Designing a nanobody against ribonuclease P protein component 1

The nanobody covers a patch of strands, loops and a short helical stretch on ribonuclease P protein component 1 from unclassified Candidatus Bathyarchaeota. On this surface, nonpolar proline, leucine and isoleucine side chains lie among polar and charged ones.

Target sequence: MNITPFDITKNEFIGLDVRISKSHNKQLIGMSGRIIDETRNTLMLRQGSKMIRIPKDIVHLNMSIPFGKMIEVDGRSIVARPEDRIKMRVRRW

Starting nanobody: EVQLVESGGGLVQAGGSLRLSCVASGISVSTSSLAWYRQPPGNERDWVATIQGDTTLYADSVKGRFTVSRDNAKNTLYLQMNSLEPEDTATYYCWDLDRDIWGQGTLVTVSS

Predicted starting complex, target first:
Amino acid sequence: MNITPFDITKNEFIGLDVRISKSHNKQLIGMSGRIIDETRNTLMLRQGSKMIRIPKDIVHLNMSIPFGKMIEVDGRSIVARPEDRIKMRVRRW
Amino acid sequence: EVQLVESGGGLVQAGGSLRLSCVASGISVSTSSLAWYRQPPGNERDWVATIQGDTTLYADSVKGRFTVSRDNAKNTLYLQMNSLEPEDTATYYCWDLDRDIWGQGTLVTVSS
């Protein structure tokens, strides 16, 4: 089992609560969930007992970050391996 | 090894219909998260639909015209395309969201 330093940095988005604010499918707008996994192209969201994997490039997300703050993220801008994306995000806090 | 092979593309007149197939091996279409994407000539790939468990999601641009279905016995994902428009002209790809694996694509040309 090989664990890289970037596996640890991936956890900075796992556990974040998000709400979909824009989508190529309007029925997704307003959906809320917690990020439980991230790949280069997808996020897996938990909504109660239901889990759904969503392509990043079809959504904008309102992400809840520490200290009661929220950011809006264009999902196309986070199409990257988690380690690369997380480094960019952390520096903006 | 996971493989996805699309077929069923071709030339069709506007207003016509086609059904695309994506035959999977190395995974089960009944339990996998799968999607259809398309790449119009000279453009980036664009999302068409996702099927995951009992949930099927469609891009608003194809909703009501396209239908995704599974045949678990044949381990095949289908995309039924009705009321085709010239703007639907593209190479259509099957994609495994969980494994980030793409098929080689099948070309659909819709003539006016």

All structures and binding outcomes here are computer predictions, not measurements. Numbering is sequential along each chain, with no antibody scheme, and every swap is in the binder.

At the start, the binder's CDR3 lies over target N41, T42, R53 and P55, while CDR2 meets target N25, L28, I52 and R53. The framework reaches target H24 to K26, D57 and I58. Each candidate is made from, and compared with, the best design so far.

1. What does Y58H + L97N do, in CDR2 and CDR3? Result: The modelled interaction gets weaker. Beforehand, binder Y58 makes a backbone hydrogen bond to target N25, and binder L97 rests on target T42 and P55. The candidate has no reliable pose, but polar asparagine may suit that proline poorly.

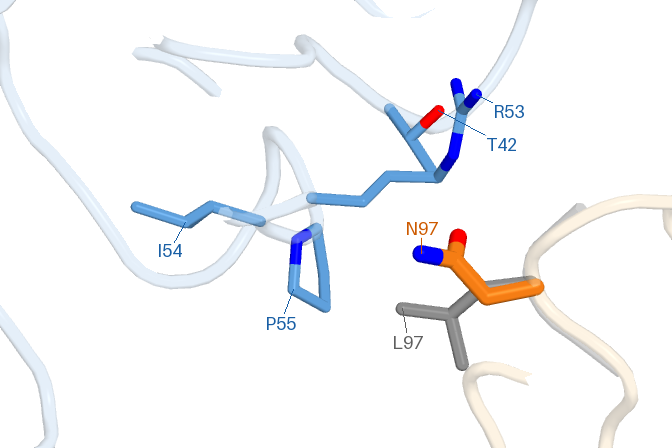
L97N overlaid on the earlier pose, with the old side chain gray, the new one orange and target T42, R53, I54 and P55 blue. Only one of the repeated predictions is pictured each time, with dashes for its possible hydrogen bonds; the text follows the consensus of the predictions, so the two can differ.

2. How does T50W + L97D fare in the same loops? Result: A large predicted loss. Binder T50 only grazes target P55 before the swaps, and the new contacts are uncertain. Tryptophan may crowd the proline, or aspartate may bury a charge against it.

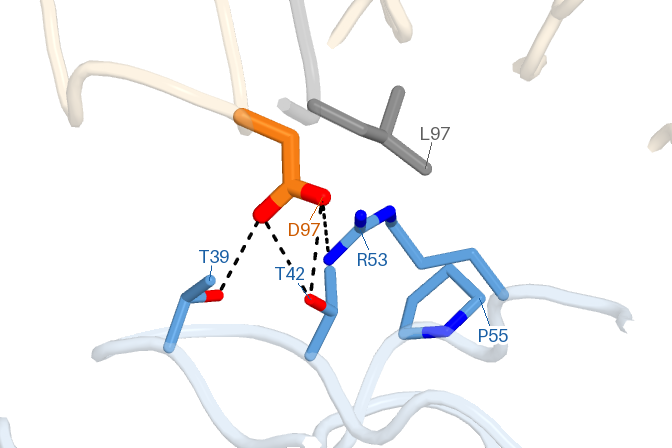
L97D beside target T39, T42, R53 and P55.

3. What about Y58H + D98S? Result: A predicted gain, and this becomes the best design so far. Binder H58 keeps the backbone hydrogen bond to target N25, which binder D60 now also leans against. Binder S98 gives up the salt bridge to target R53, just brushing it and target T39. The bridge therefore seems dispensable, though neither swap can take sole credit.

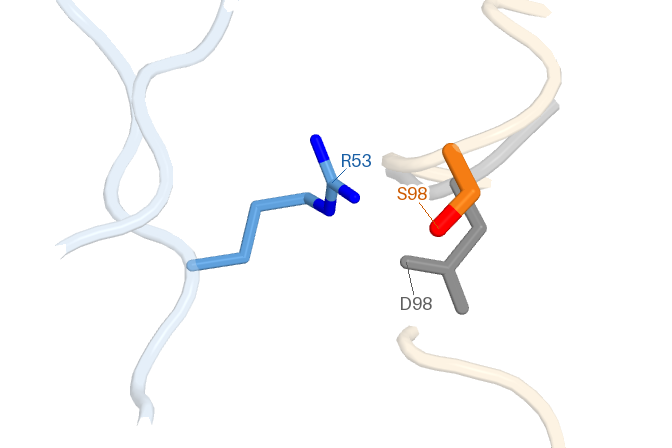
D98S beside target R53.

4. What happens with two aromatic rings in CDR3, L97F + D100Y? Result: The modelled interaction gets much weaker. Binder L97 lies against target T42, R53 and P55, and binder D100 hydrogen-bonds to target N41. With the rings, no dependable pose emerges, perhaps because of their bulk or the missing carboxylate.

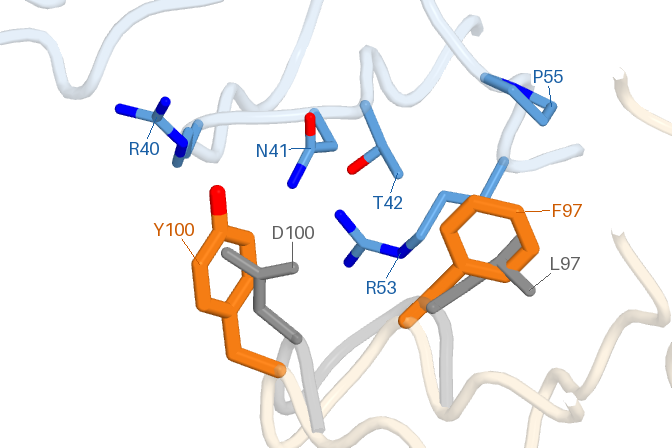
L97F + D100Y overlaid on the earlier pose, near target R40, N41, T42, R53 and P55.

5. What does L57Y + D100R bring to CDR2 and CDR3? Result: It is predicted to be strongly deleterious, and the binder's placement becomes uncertain. Tyrosine may disturb the fit of binder L57 against target L28, while arginine reverses the charge of the residue bonded to target N41.

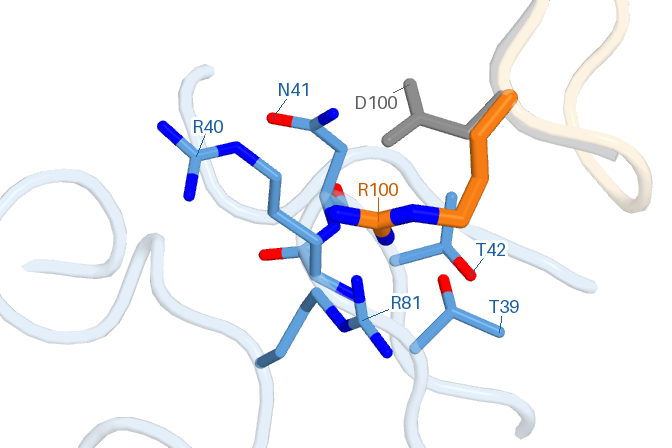
D100R overlaid on the earlier pose, near target R40, N41 and R81.

6. What if the CDR3 leucine moves along one place, with L97A + S98L? Result: The predicted loss is large, with no trustworthy pose. Alanine is probably too short to cover target T42, R53 and P55, and leucine may fit badly where serine skims target T39 and R53.

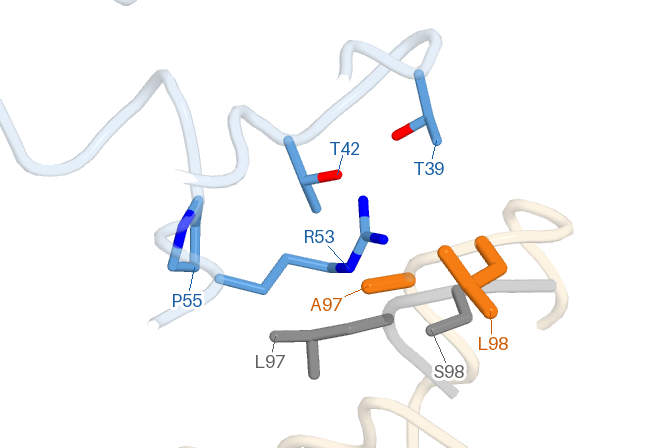
L97A + S98L beside target T39, T42, R53 and P55.

7. What does D100Q do alone? Result: It greatly weakens the modelled interaction. Binder D100 hydrogen-bonds to target N41, and although glutamine can form such bonds too, the candidate cannot be placed reliably. This suggests that aspartate's charge or shorter reach matters.

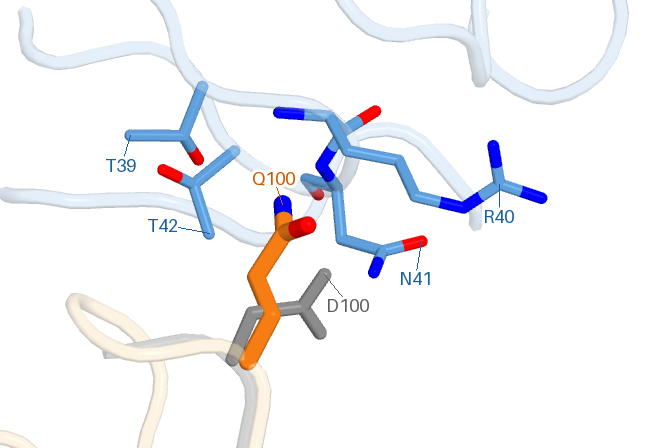
D100Q overlaid on the earlier pose, near target T39, R40, N41 and T42.

8. And L57N alone, in CDR2? Result: A large predicted loss. An amide replaces the leucine that sits against target L28, and no convincing pose remains. The two side chains are similar in size, so lost hydrophobic contact is the likely cause.

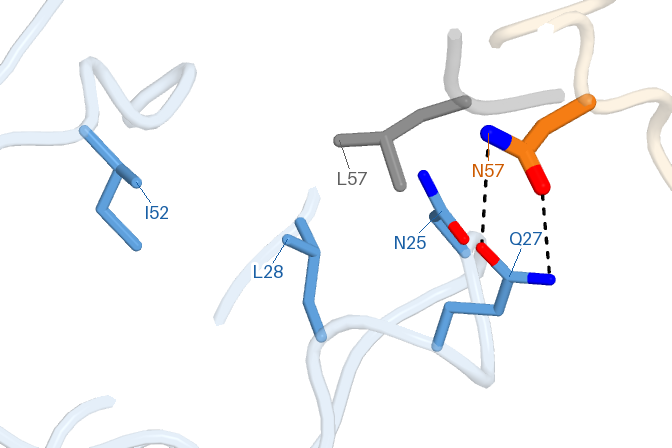
L57N beside target N25, Q27, L28 and I52.

9. How does CDR3 respond to L97W + D100N? Result: The pair is predicted to be strongly deleterious. The new contacts are unresolved, but tryptophan may be too big for the space over target T42 and P55, and asparagine removes the negative charge beside target N41.

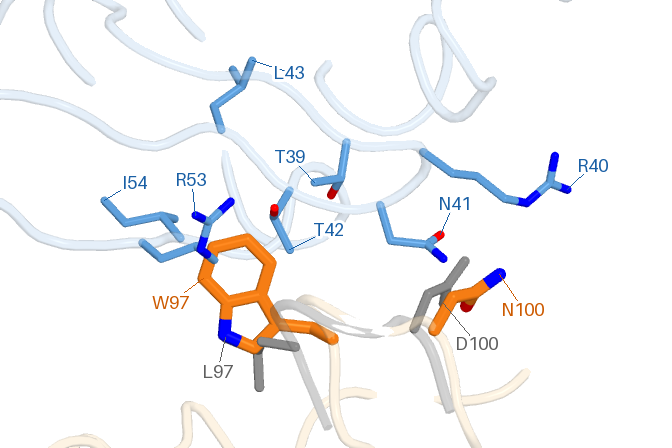
L97W + D100N overlaid on the earlier pose, near target R40, N41, T42 and R53.

10. What follows from two nonpolar swaps, L57I + L97P? Result: The modelled interaction gets far weaker, leaving the pose in doubt. Isoleucine branches closer to the backbone and may meet target L28 differently. Proline may bend CDR3 away from target T42, R53 and P55.

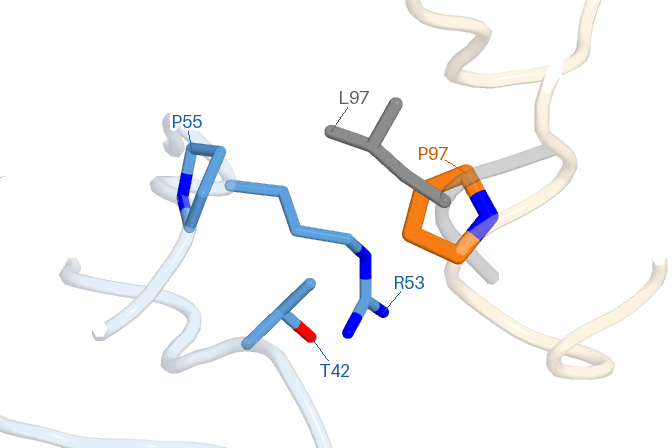
L97P beside target T42, R53 and P55.

11. What does W95Y + L97M do in CDR3? Result: The modelled interaction gets stronger, and both swaps are carried forward. Binder W95 lies on target N41, T42 and P55, whereas Y95 only brushes that asparagine. Binder M97 keeps leucine's contacts with target T42, R53 and P55, and binder D100 trades its hydrogen bond to target N41 for contact with target R40. A smaller ring and a flexible methionine may let the loop settle better, but their contributions cannot be separated.

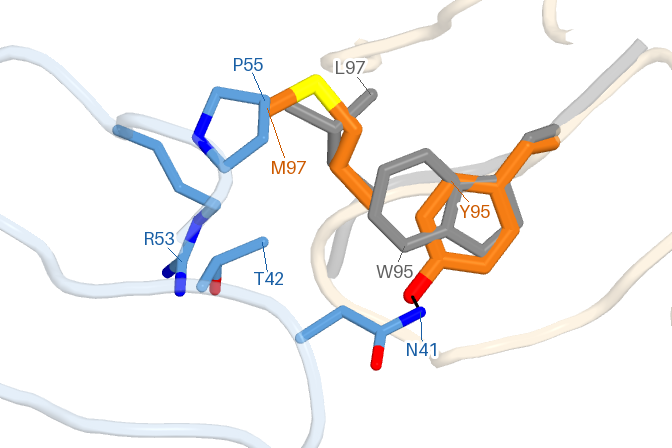
W95Y + L97M beside target N41, T42, R53 and P55.

12. What if two hydroxyl groups go, with T50V + S98A? Result: The pair is predicted to be neutral and is not kept. Binder V50 sits more firmly on target P55 than threonine does. Binder A98 only grazes target T39 and R53, where serine now rests against the arginine. The two effects may cancel, or both may be small.

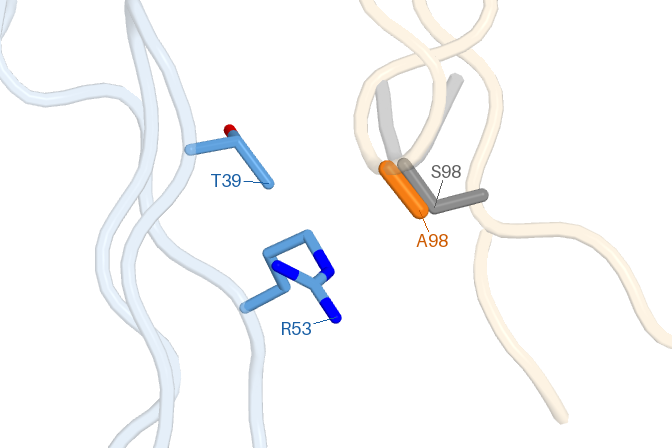
S98A beside target T39 and R53.

13. What does S32A do in CDR1? Result: The modelled interaction is essentially unchanged, and serine stays. Neither side chain makes lasting contact with the target, which probably explains the indifference.

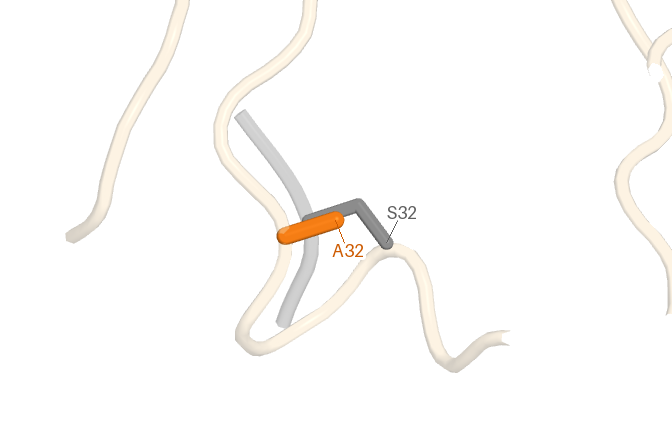
S32A, with no target residue close enough to draw.

14. How does T50W + Q52Y fare in CDR2? Result: A large predicted loss, without a credible pose. Before the swaps, binder Q52 hydrogen-bonds to the backbone of target R53, and binder T50 just reaches target P55. Tyrosine may break that bond, and either ring may crowd the strand.

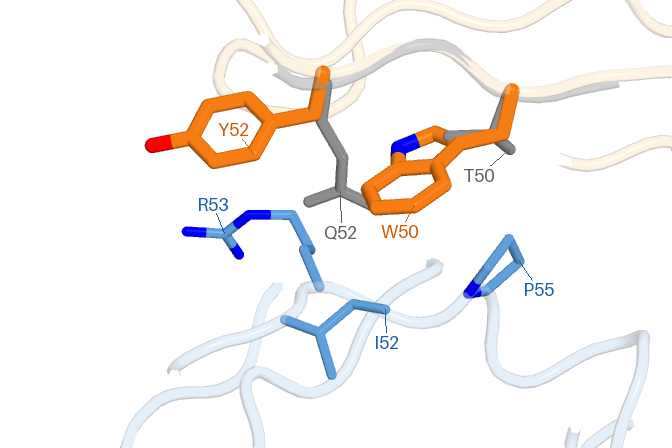
T50W + Q52Y overlaid on the earlier pose, near target I52, R53 and P55.

15. What about M97Y + D100Y in CDR3? Result: It is predicted to be strongly deleterious. In the best design so far, binder M97 covers target T42, R53 and P55, and binder D100 forms a salt bridge with target R40. The new arrangement is uncertain, but tyrosine offers neither methionine's flexibility nor aspartate's charge.

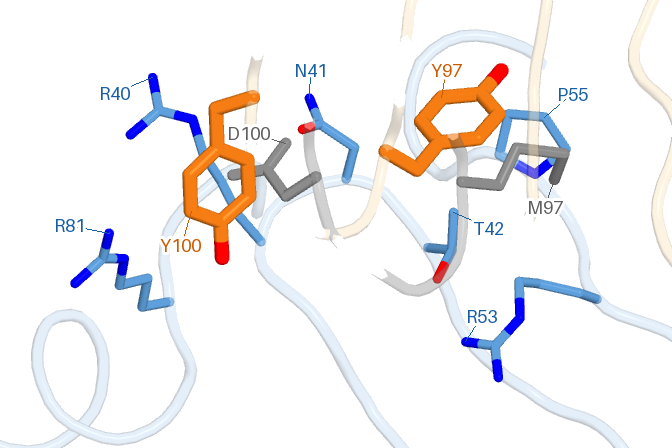
M97Y + D100Y beside target R40, N41, T42, R53 and P55.

16. What comes of L57I + Y95R, in CDR2 and CDR3? Result: The modelled interaction gets much weaker. Binder R95 gains a hydrogen bond to target N41 and a salt bridge with target D57, but binder I57 leaves target L28 and merely skims target N25, P55 and I58. Binder Q52 still bonds to target R53, though no longer to its backbone. Binder M97 loses that arginine and gains a backbone hydrogen bond to target N41. The added polar contacts apparently cannot repay what is lost.

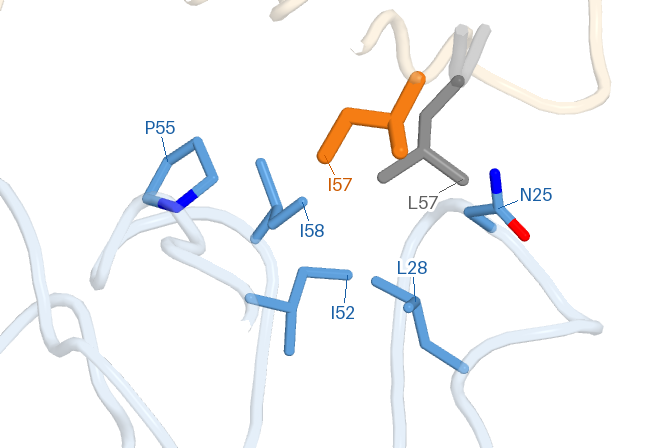
L57I beside target N25, L28, I52, P55 and I58.

17. What does Y95W + D100P do in CDR3? Result: The predicted loss is large, and the pose unreliable. Tryptophan returns where tyrosine brushes target N41, and proline removes the carboxylate paired with target R40. Since earlier designs accommodate binder W95, proline is the likelier cause.

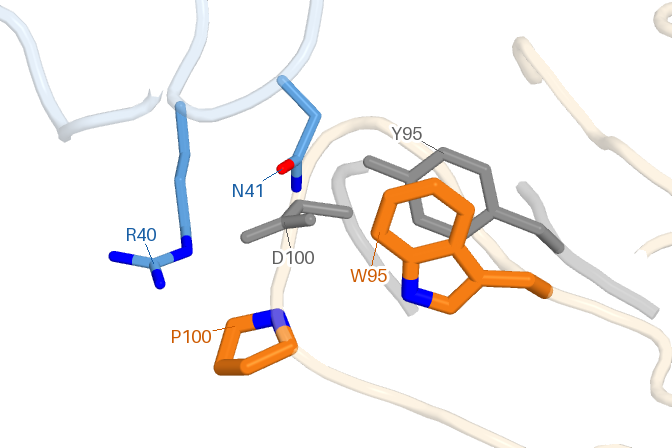
Y95W + D100P beside target R40 and N41.

18. What does T50L do alone in CDR2? Result: It is predicted to be beneficial and is kept. Threonine hardly reaches target P55, while leucine settles against it. The longer nonpolar side chain probably fills a gap beside the proline ring. Valine may fill too little and tryptophan too much, though both appear only in paired swaps.

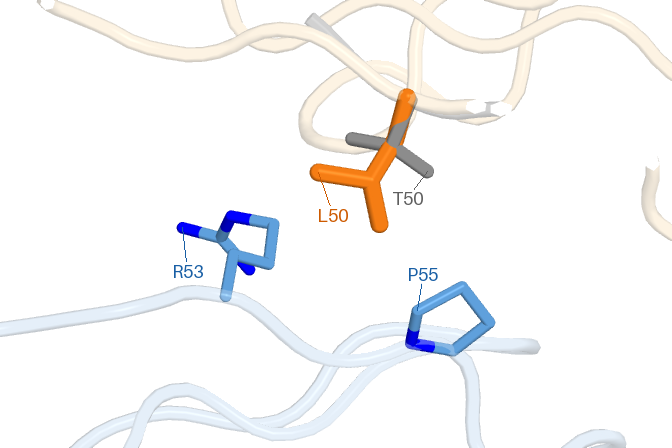
T50L beside target R53 and P55.

The best design overall is candidate 18, carrying T50L + Y58H + W95Y + L97M + D98S. Its predicted interaction is far stronger than the starting nanobody's, and its interface is modelled with confidence.

Final sequence: EVQLVESGGGLVQAGGSLRLSCVASGISVSTSSLAWYRQPPGNERDWVALIQGDTTLHADSVKGRFTVSRDNAKNTLYLQMNSLEPEDTATYYCYDMSRDIWGQGTLVTVSS

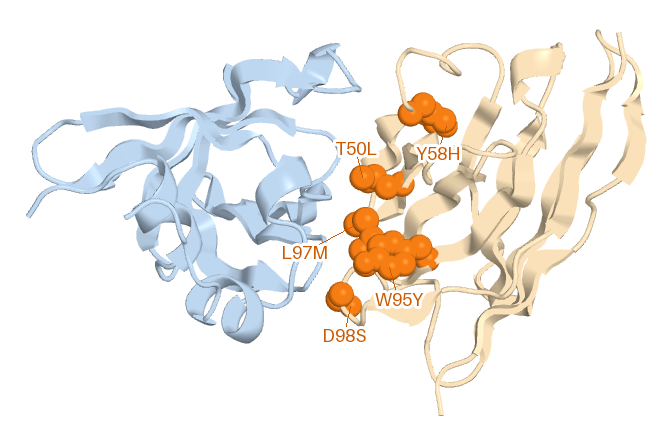
The final complex, with the target pale blue, the binder pale orange and the side chains that differ from the start as orange spheres.

The predictions favor nonpolar side chains of moderate size on the target's hydrophobic spots: binder L50 on target P55, binder M97 on target T42 and P55, and binder L57 on target L28. They also favor aspartate at binder position 100, beside target R40. Single swaps support the choices at 50, 57 and 100, whereas the evidence for binder Q52, H58, Y95, M97 and S98 comes from pairs.

Around these spots, binder Q52 hydrogen-bonds to the backbone of target R53, and binder H58 makes a backbone hydrogen bond to target N25. The framework contributes too, though no swap tests it: binder Y37 bonds to target N41 and D57, binder W47 lies on target H24, N25 and I58, and binder D60 holds target H24 to K26.

On the binder, the predictions argue against a polar residue at 57 and against replacing D100. With less certainty, they disfavor isoleucine at 57, large rings at 50 and 52, and aromatic, polar, very small or proline residues at 97. They favor preserving close hydrophobic fit over adding salt bridges at its expense.